# Side-chain chemistry of a minibinder against a TetR C-terminal domain

The site addressed here poses a mixed chemical problem. Its helices expose aromatic and aliphatic side chains among polar and charged ones, so a binder has to cover nonpolar surface without stranding groups that need water or a hydrogen-bonding partner. The target is a TetR-type transcriptional regulator C-terminal domain-containing protein from Hyphomicrobiales, and the binder is a helical protein of 93 residues.

Target sequence: MLTRLGKAFVEFLCQPSGISPLRTVMSIAERMPEVGRSFYEAGPMCGITRLGAHLDAQVEARVLKIEDTEVAAAQALDSCQSTMFKPLLFNAGGAPTEERVAYVVGIAVRTFLAAYQRR

Starting binder sequence: GDFDLIKEMLLLIEEYGEDDDDEALYEKIKKKMLKSPILKMLLDIAENGDDDDYDDLYENMEYENEEERYDMMWLIIFVKGIFRWLKKKRKKQ

The predicted pose of the binder on its target:
Amino acid sequence: MLTRLGKAFVEFLCQPSGISPLRTVMSIAERMPEVGRSFYEAGPMCGITRLGAHLDAQVEARVLKIEDTEVAAAQALDSCQSTMFKPLLFNAGGAPTEERVAYVVGIAVRTFLAAYQRR
Amino acid sequence: GDFDLIKEMLLLIEEYGEDDDDEALYEKIKKKMLKSPILKMLLDIAENGDDDDYDDLYENMEYENEEERYDMMWLIIFVKGIFRWLKKKRKKQ
Repeated sequence: MLTRLGKAFVEFLCQPSGISPLRTVMSIAERMPEVGRSFYEAGPMCGITRLGAHLDAQVEARVLKIEDTEVAAAQALDSCQSTMFKPLLFNAGGAPTEERVAYVVGIAVRTFLAAYQRR
Repeated sequence: GDFDLIKEMLLLIEEYGEDDDDEALYEKIKKKMLKSPILKMLLDIAENGDDDDYDDLYENMEYENEEERYDMMWLIIFVKGIFRWLKKKRKKQ
């Protein structure tokens, strides 16, 4: 579950056809914060909310121990982007392969479970 | 394509200052959107609907692939934001 959500989030952000619209949002967000908020609501906030609800269920089932599931969800999704999103955003590297995405997301998931898995 | 029209709309906004005619800006933006069937549907929601109507359109459209789905999501993001900004600017007057 966590691996699938992490991969989906990275794929949305790192789509080759999606990076140009994202750069456009960033370039105008200061003048038009409503566009920046529209992006944040549709992408990052939606992902955090969906993952957070899953984490709440895992805490209730006593599988995980998490003090703040919203922050944990946000940090988990942020860690899934490591080494891939920023190079693409700044045009300092190409789109990552599916194998690279799975590798980085795998590390993020293992780190998350090391922090939050009960016992 | 449709993103070129979005970029043209954003350029119009960047060229308009606080002293410019807000209604003229609004009409220029509408004219750009009317050139595209998809943007025309989004214009109708922006003027006559609410956020739930964008969600309904997004969920109910038929997409041939994930790229079309992502493109539609981006168009909605921009139109929502642009019209929230336009409505806020009109309230200041």

All structures and effects on binding are evaluated in silico, and none is measured. Each mutant is built on and compared with the best design so far, called the parent. In the starting model, the binder meets the target through helices 1 and 5.

## 1. W74N

W74N underperforms the starting design in silico by a wide margin. Binder Trp74, in helix 5, lies against target Gly18, Pro21, Leu22 and Phe39. Asn74 keeps only Pro21 from that set and hydrogen-bonds to the backbone of target Ser17, while binder Ile77 loses its backbone hydrogen bond to target Ser38. In this pose, a small amide probably cannot replace the nonpolar surface of an indole. The parent is retained.

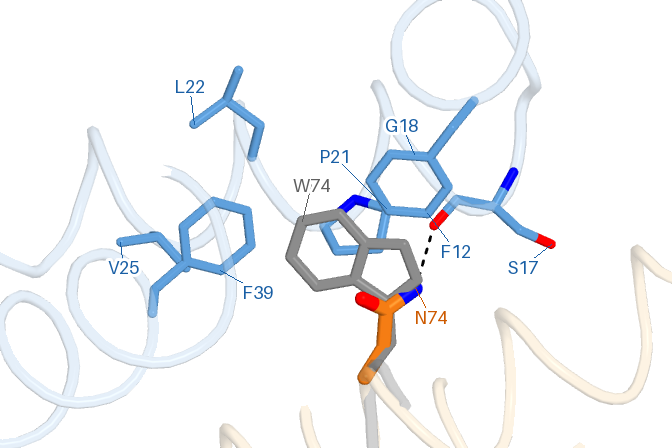
W74N near target Ser17, Pro21, Leu22 and Phe39, with the old side chain in gray, the new one in orange and target residues in blue. Throughout, dashed lines are the polar contacts of just the one model drawn; the text follows the consensus of the predictions, so the two can differ.

## 2. E66K/W74N/W85F

This mutant also ranks far worse and is not kept. Binder position 66 has no stable contact with either charge, and Asn74 behaves as before. Phe85 preserves the packing of Trp85 on target Met32 and Glu34 but, lacking the indole NH, cannot hydrogen-bond to the backbone of target Arg31. The added mutations evidently fail to offset the packing lost at position 74.

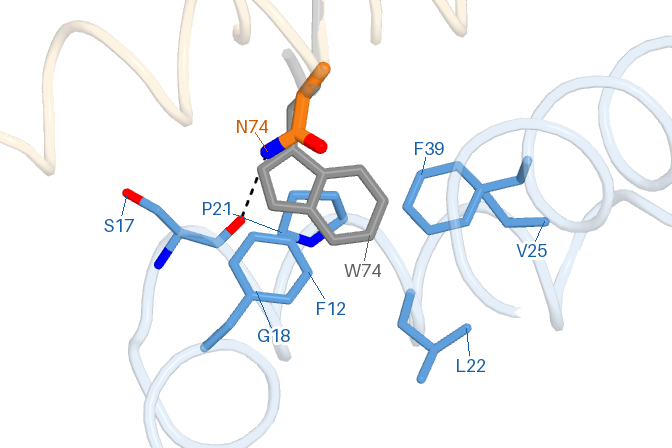
W74N in the triple mutant, with target Ser17, Gly18, Pro21, Leu22 and Phe39.

## 3. K7Q/W74N/W85F

With K7Q/W74N/W85F, the modelled interaction gets stronger. The binder shifts on the target. In helix 1, Lys7 only grazes target Ser20 and Thr24, whereas Gln7 hydrogen-bonds to both and rests on Pro21. Binder Asn74 now packs on target Phe12 and hydrogen-bonds to its backbone. Binder Phe85 lies against target Glu34 and Val35, with a backbone hydrogen bond to Ser38. Binder Leu10 leaves target Met32 and gains Pro21 and Thr24.

Comparison with mutant 2 suggests that Gln7, whose amide can both donate to and accept from hydroxyl groups, favors a pose that accommodates Asn74. K7Q is not tested alone, however, so the gain belongs to the combination. All three mutations pass into the new parent.

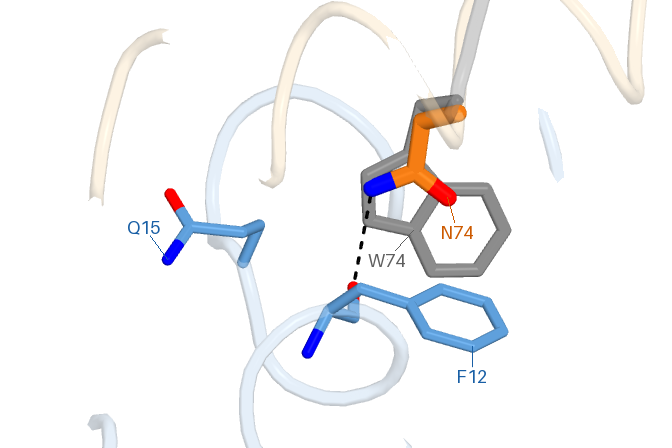
W74N beside target Phe12 and Gln15, with the old binder laid onto the new pose.

## 4. E67Q

E67Q ranks worse than the parent and is dropped. Binder Glu67, in helix 5, makes only marginal contact with target Gln15, and Gln67 forms a hydrogen bond to it. Meanwhile binder Asn74 loses its bond to the target Phe12 backbone, and binder Glu18 leaves target Met32. The new bond may be worth less than the contacts lost elsewhere.

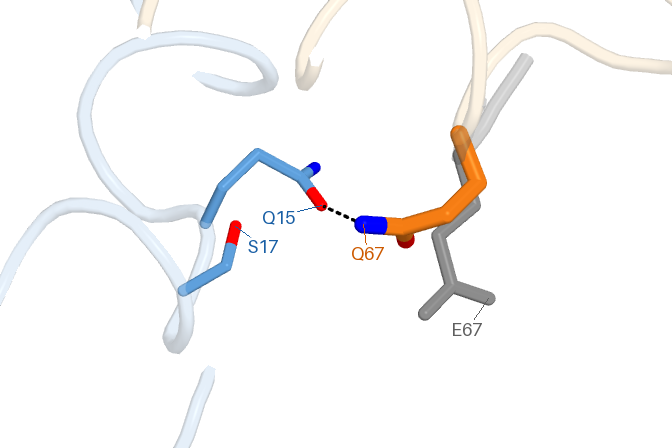
E67Q with target Gln15 and Ser17.

## 5. L10F/Y70L/N74D

This triple mutant underperforms heavily in silico. No reliable pose is obtained, so only the parent's contacts can guide interpretation. There, binder Leu10 fits against target Pro21, Thr24, Val25 and Phe39, and binder Tyr70 covers target Glu11, Phe12 and Gln15. Phe10 could crowd its site, Leu70 offers less surface, and Asp74 lacks the amide that can donate to a backbone carbonyl. Any of these might contribute, and the parent stands.

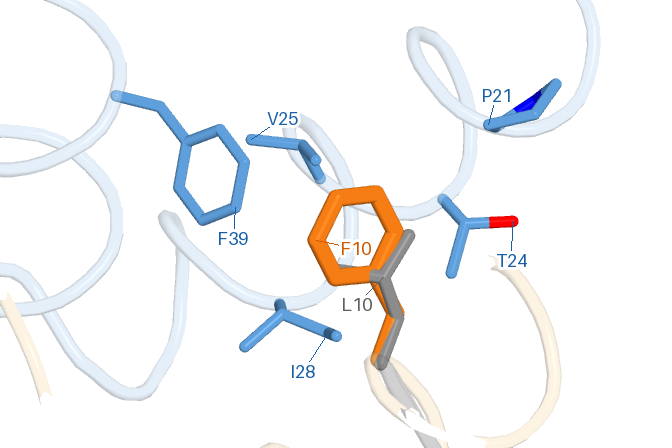
L10F laid onto the parent's pose, near target Pro21, Thr24, Val25 and Phe39.

## 6. I77F

I77F outperforms the parent in silico. Binder Ile77, in helix 5, packs only on target Phe12. Phe77 keeps that contact and extends to target Phe39, Ala42 and Gly43. The ring probably fills space that isoleucine leaves open, meeting aromatic side chains and approaching the helix where its residues are small. Binder Glu67 also gains a backbone hydrogen bond to target Gln15, and binder Asp71 packs against the same residue. I77F is carried forward in the new parent.

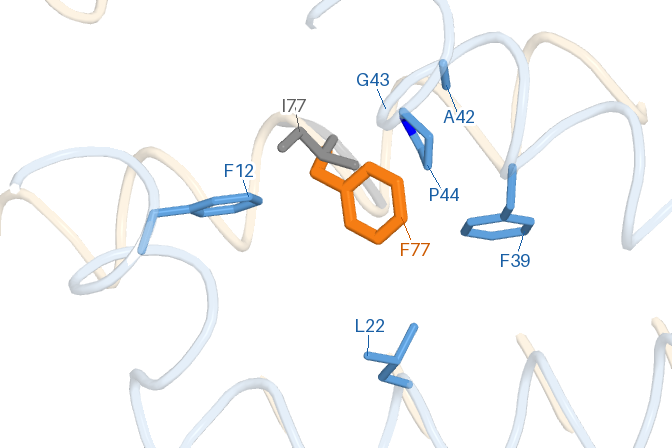
I77F among target Phe12, Phe39, Ala42 and Gly43.

## 7. D51N/G81S/I82A

The modelled interaction gets much weaker with D51N/G81S/I82A. In helix 4, Asn51 loses the faint contact of Asp51 with target Arg50. In helix 5, Ser81 packs on target Phe39, which Gly81 only brushes, while Ala82 largely gives up the contact of Ile82 with that ring. Binder Glu67 and Asp71 lose their hydrogen bonds to target Gln15. Replacing aliphatic packing with a hydroxyl beside Phe39 is a plausible cost, although no mutation is isolated. None is kept.

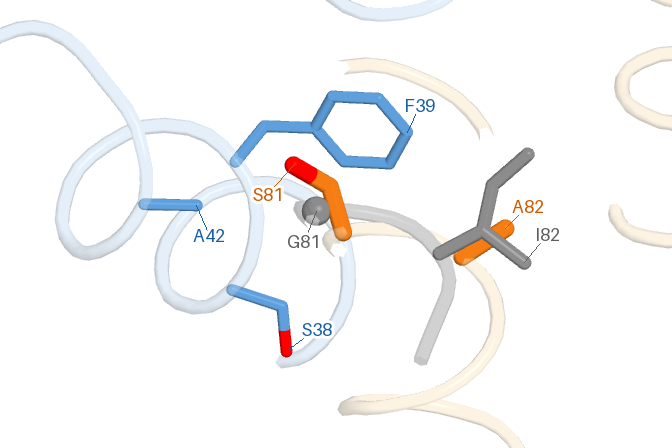
G81S and I82A opposite target Ser38, Phe39 and Ala42.

## 8. L10Y/E18Q/N74Y

This mutant ranks far worse, and its pose is too uncertain to interpret. Tyrosines replace both binder Leu10, on the patch around target Val25, and binder Asn74, at the backbone of target Phe12. Both sites may be too confined for a phenol ring. E18Q also neutralizes a binder loop residue that lies on target Met32. The parent is unchanged.

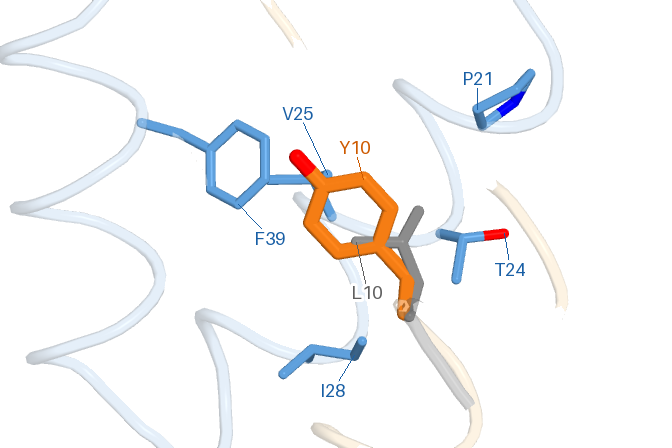
L10Y laid onto the parent's pose, beside target Pro21, Thr24, Val25 and Phe39.

## 9. E14Q/F78R/R84E

E14Q/F78R/R84E underperforms sharply in silico and cannot be placed reliably. In the parent, binder Phe78 sits among target Gly18, Pro21, Leu22, Val25 and Phe39, where an arginine would find no countercharge. Binder Arg84 forms a salt bridge with target Glu41, which Glu84 would be expected to repel. Both look more disruptive than the amide substitution at binder Glu14, beside target Ile28, but the effects are not separated. The mutant is discarded.

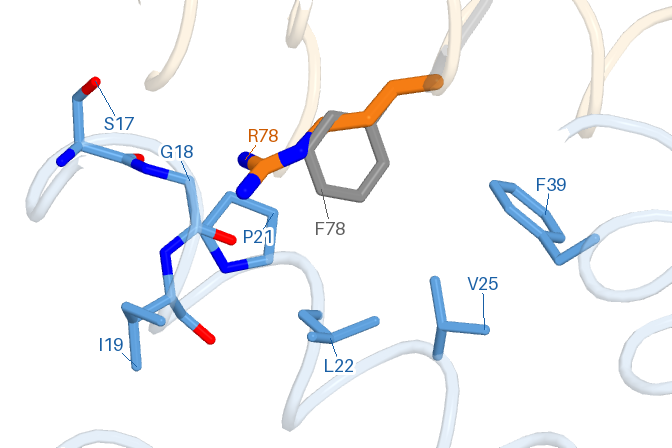
F78R laid onto the parent's pose, among target Gly18, Pro21, Leu22, Val25 and Phe39.

## 10. K92R

K92R ranks about level with the parent, which is retained. At the far end of binder helix 5, neither lysine nor arginine holds a lasting contact with the target. The exchange preserves charge and appears to fall outside the interface.

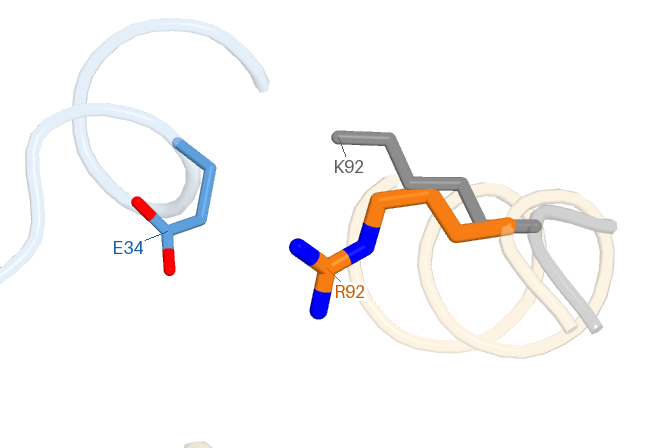
K92R shown with target Glu34.

## 11. E18L/D55Q/I82Y

Here the modelled interaction gets far weaker, and no dependable pose emerges. Leu18 replaces the binder glutamate lying on target Met32. Gln55 removes the charge that binder Asp55, in helix 4, uses to pair with target Arg50. Tyr82 puts a bulky ring where binder Ile82 meets target Phe39. A lost salt bridge and crowding are both possible explanations. The parent stays.

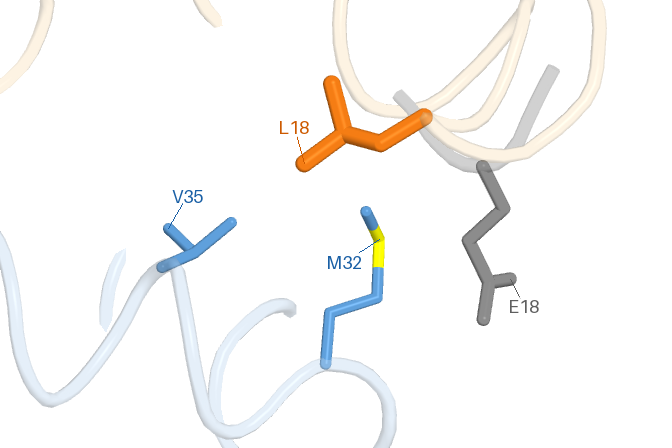
E18L laid onto the parent's pose, near target Met32 and Val35.

## 12. F3H/G17Q/D71G

This combination ranks worse and is not adopted. Binder Phe3, in helix 1, packs on target Ser17 and Gly18; His3 hydrogen-bonds to Ser17 but lets go of Gly18. Binder loop position 17 stays peripheral, brushing target Arg31 instead of Met32. Gly71 removes the carboxylate that hydrogen-bonds to target Gln15 and Ser17, and binder Tyr70 loses its packing on target Phe12. The loss of that polar network, along with glycine's poor helix propensity, may outweigh the new histidine bond.

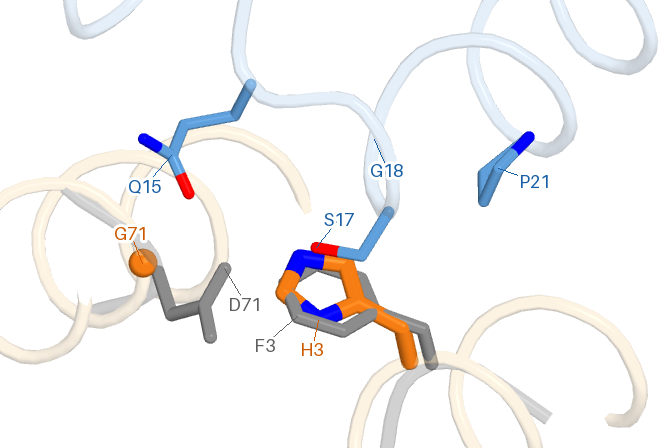
F3H and D71G with target Gln15, Ser17, Gly18 and Pro21.

## 13. M73Y/N74F/G81W

M73Y/N74F/G81W falls far below the parent in silico. Binder Tyr73 packs on target Phe12, as Met73 does. Phe74 spreads over target Phe12, Gln15 and Gly18 but forfeits the backbone hydrogen bond. Trp81 reaches target Val25, Val35, Ser38 and Phe39 and hydrogen-bonds to Ser38. Despite these additions, binder Leu10 loses target Phe39, binder Phe3 loses target Gly18, and the salt bridge from binder Asp55 to target Arg50 breaks. The large rings may prop the surfaces apart. The parent is kept.

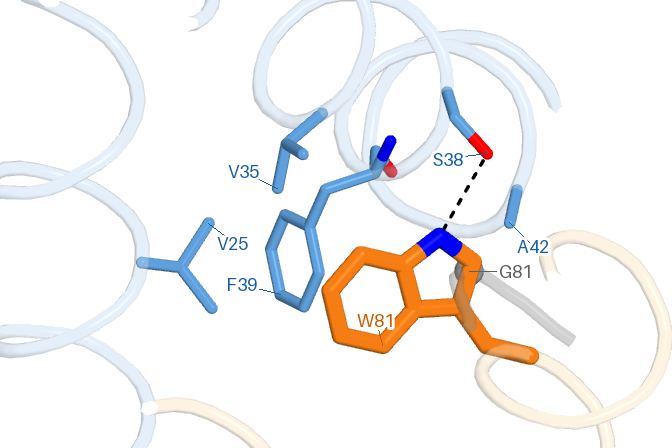
G81W against target Val25, Val35, Ser38 and Phe39.

## 14. K88E

K88E leaves the modelled interaction essentially unchanged. Binder Lys88, late in helix 5, forms a salt bridge with target Glu41, whereas Glu88 has no persistent contact. The bridge seems dispensable, perhaps because it is exposed to water and binder Arg84 also pairs with Glu41. The parent keeps its lysine.

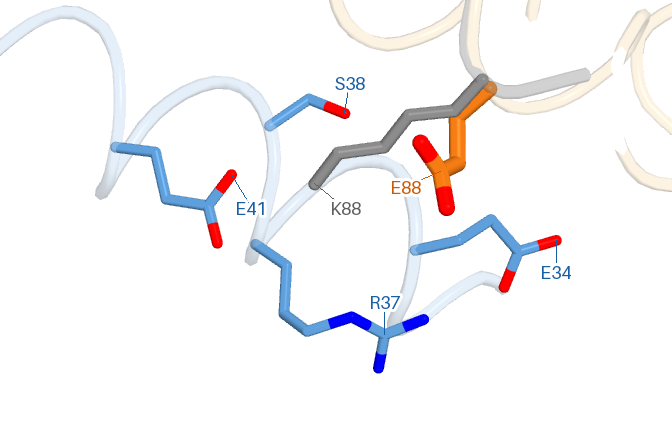
K88E near target Glu34, Arg37, Ser38 and Glu41.

## 15. I6W/E18M/K88H

This mutant ranks much worse, with no trustworthy pose. In the parent, binder Ile6 of helix 1 just reaches target Pro21, and binder Glu18 rests on target Met32. Since position 88 tolerates loss of its salt bridge in mutant 14, suspicion falls more on the bulk of Trp6 or the loop change to Met18. The contacts cannot distinguish them, and the mutant is set aside.

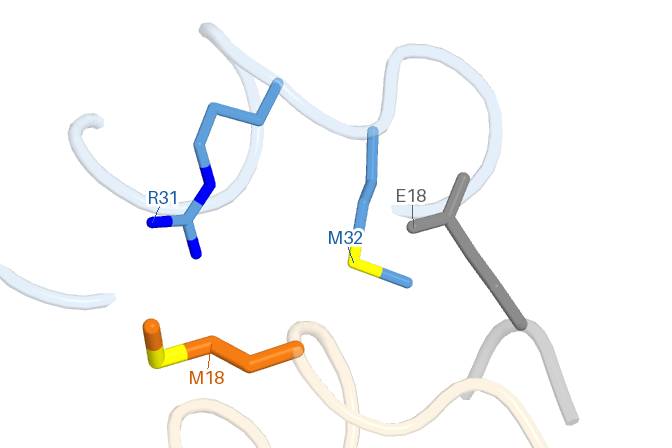
E18M laid onto the parent's pose, beside target Arg31 and Met32.

## 16. L10I/D55E/F78H

L10I/D55E/F78H underperforms the parent in silico. Binder Ile10 keeps the same partners as leucine, and binder Glu55 preserves the salt bridge to target Arg50. His78 holds target Gly18, Pro21 and Phe39 but loses Leu22 and Val25. The hydrogen bonds from binder Glu67 and Asp71 to target Gln15 also disappear. A smaller, more polar ring in a hydrophobic pocket is the likeliest cause, though it is not tested alone. No mutation is retained.

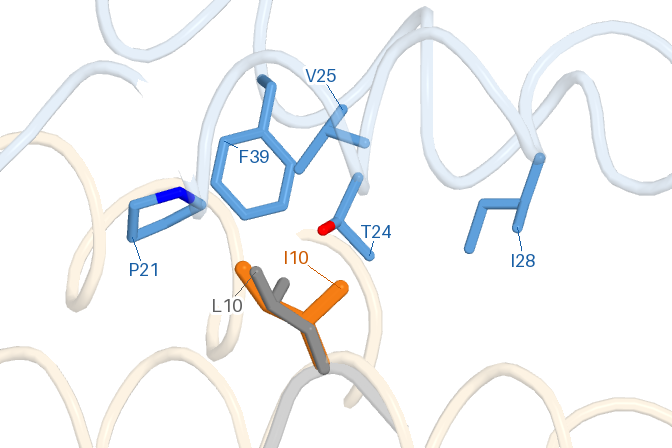
L10I against target Pro21, Thr24, Val25 and Phe39.

## 17. E14D

With E14D, the ranking is about the same. Binder Asp14, in helix 1, keeps the packing of Glu14 on target Ile28 and adds a salt bridge and a backbone hydrogen bond to target Arg31. These bring no clear predicted benefit, possibly because hydrated charges gain little by pairing at an edge. The parent remains in place.

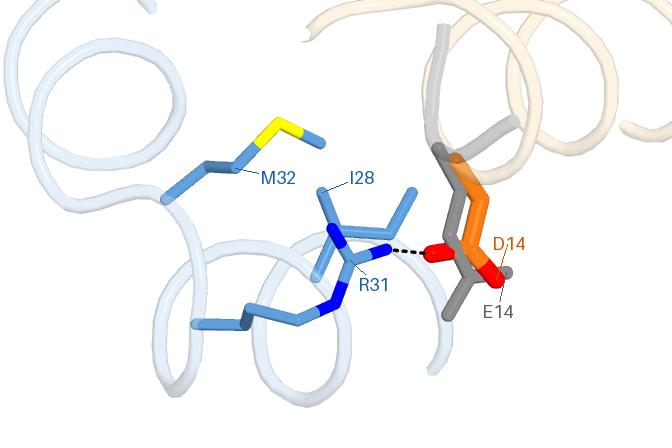
E14D with target Ile28, Arg31 and Met32.

## 18. E18T/F77Y/F85R

The modelled interaction gets considerably weaker with E18T/F77Y/F85R, and the pose is unresolved. Tyr77 adds a hydroxyl to a binder ring already close to target Phe39, Ala42 and Gly43, where room may be short. Arg85 replaces the ring lying on target Glu34 and Val35, and Thr18 shortens the loop side chain touching target Met32. Disturbed aromatic packing is plausible, but individual effects are unknown. The parent is retained.

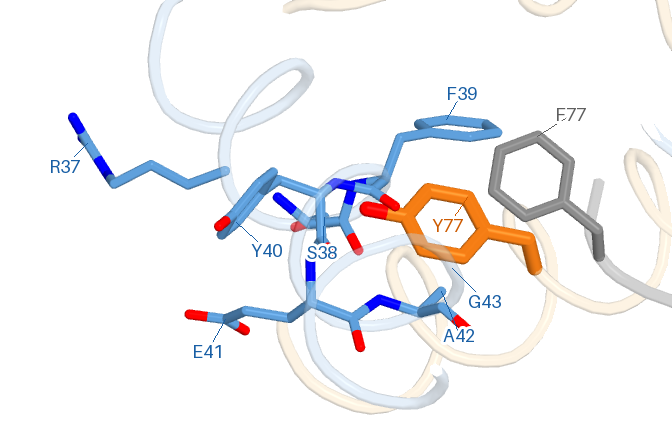
F77Y laid onto the parent's pose, near target Phe39, Ala42 and Gly43.

## 19. I6T

I6T ranks worse and is not carried forward. Both isoleucine and threonine at binder position 6 make only glancing contact with target Pro21, so local contacts do not explain the result. Farther away, binder Glu67 and Asp71 lose their hydrogen bonds to target Gln15, while binder Phe85 gains target Met32. Ile6 may help position the binder's helices indirectly.

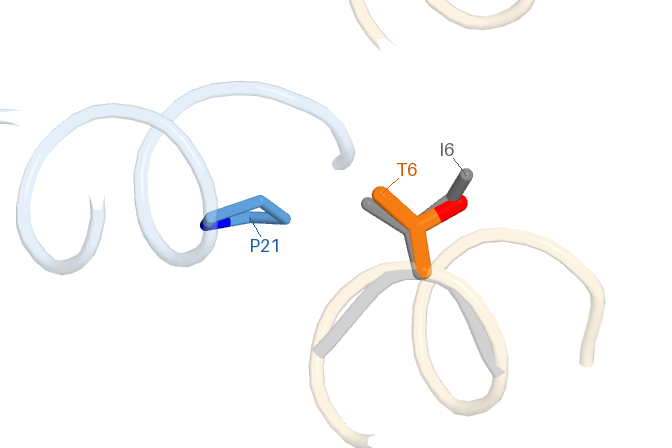
I6T next to target Pro21.

## Final design and preferences of the site

The best design is mutant 6, which carries K7Q/W74N/I77F/W85F relative to the start. It outperforms the starting design in silico, and its interface is predicted with confidence.

Final binder sequence: GDFDLIQEMLLLIEEYGEDDDDEALYEKIKKKMLKSPILKMLLDIAENGDDDDYDDLYENMEYENEEERYDMMNLIFFVKGIFRFLKKKRKKQ

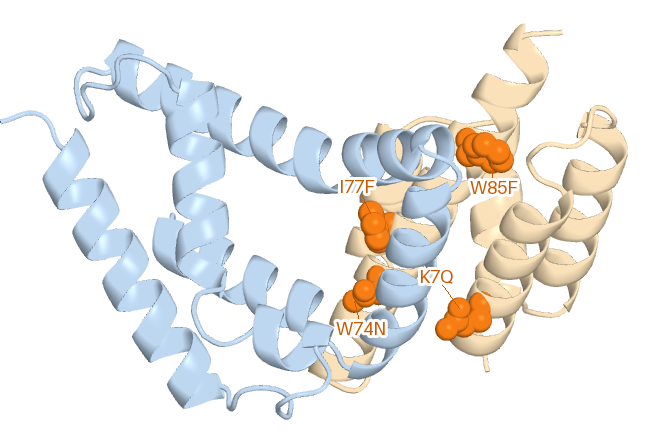
The final complex, with the target in pale blue, the binder in pale orange and side chains that differ from the start as orange spheres.

The predictions favor a closely fitted hydrophobic center around target Phe12, Pro21, Leu22, Val25 and Phe39. Binder Phe77 has the most direct support, since it improves the ranking alone. Phe78 and the aliphatic Leu10 and Ile82 complete this center, with Tyr70 and Met73 on target Phe12 and Phe85 on target Val35. Evidence for these comes from contacts and combined mutations and is less certain.

Around the center, the predictions favor polar groups with specific partners: binder Gln7 at target Ser20 and Thr24, and binder Glu67 and Asp71 at target Gln15, whose hydrogen bonds are lost in several lower-ranked mutants. Binder Asn74 suits the target Phe12 backbone, but ranks well only in the shifted pose seen with Gln7. Binder Asp55 and Arg84 supply countercharges for target Arg50 and Glu41, while the changes tried singly at binder positions 14, 88 and 92 matter little.

The predictions disfavor E67Q and I6T individually. With the caution due to combined mutations, they also argue against polar or charged replacements for binder Phe77, Phe78 and Phe85, large rings at positions 6, 10, 81 and 82, and replacing Asn74 or Glu18 in this pose. Added contacts appear worthwhile only when the surrounding packing and hydrogen bonds survive.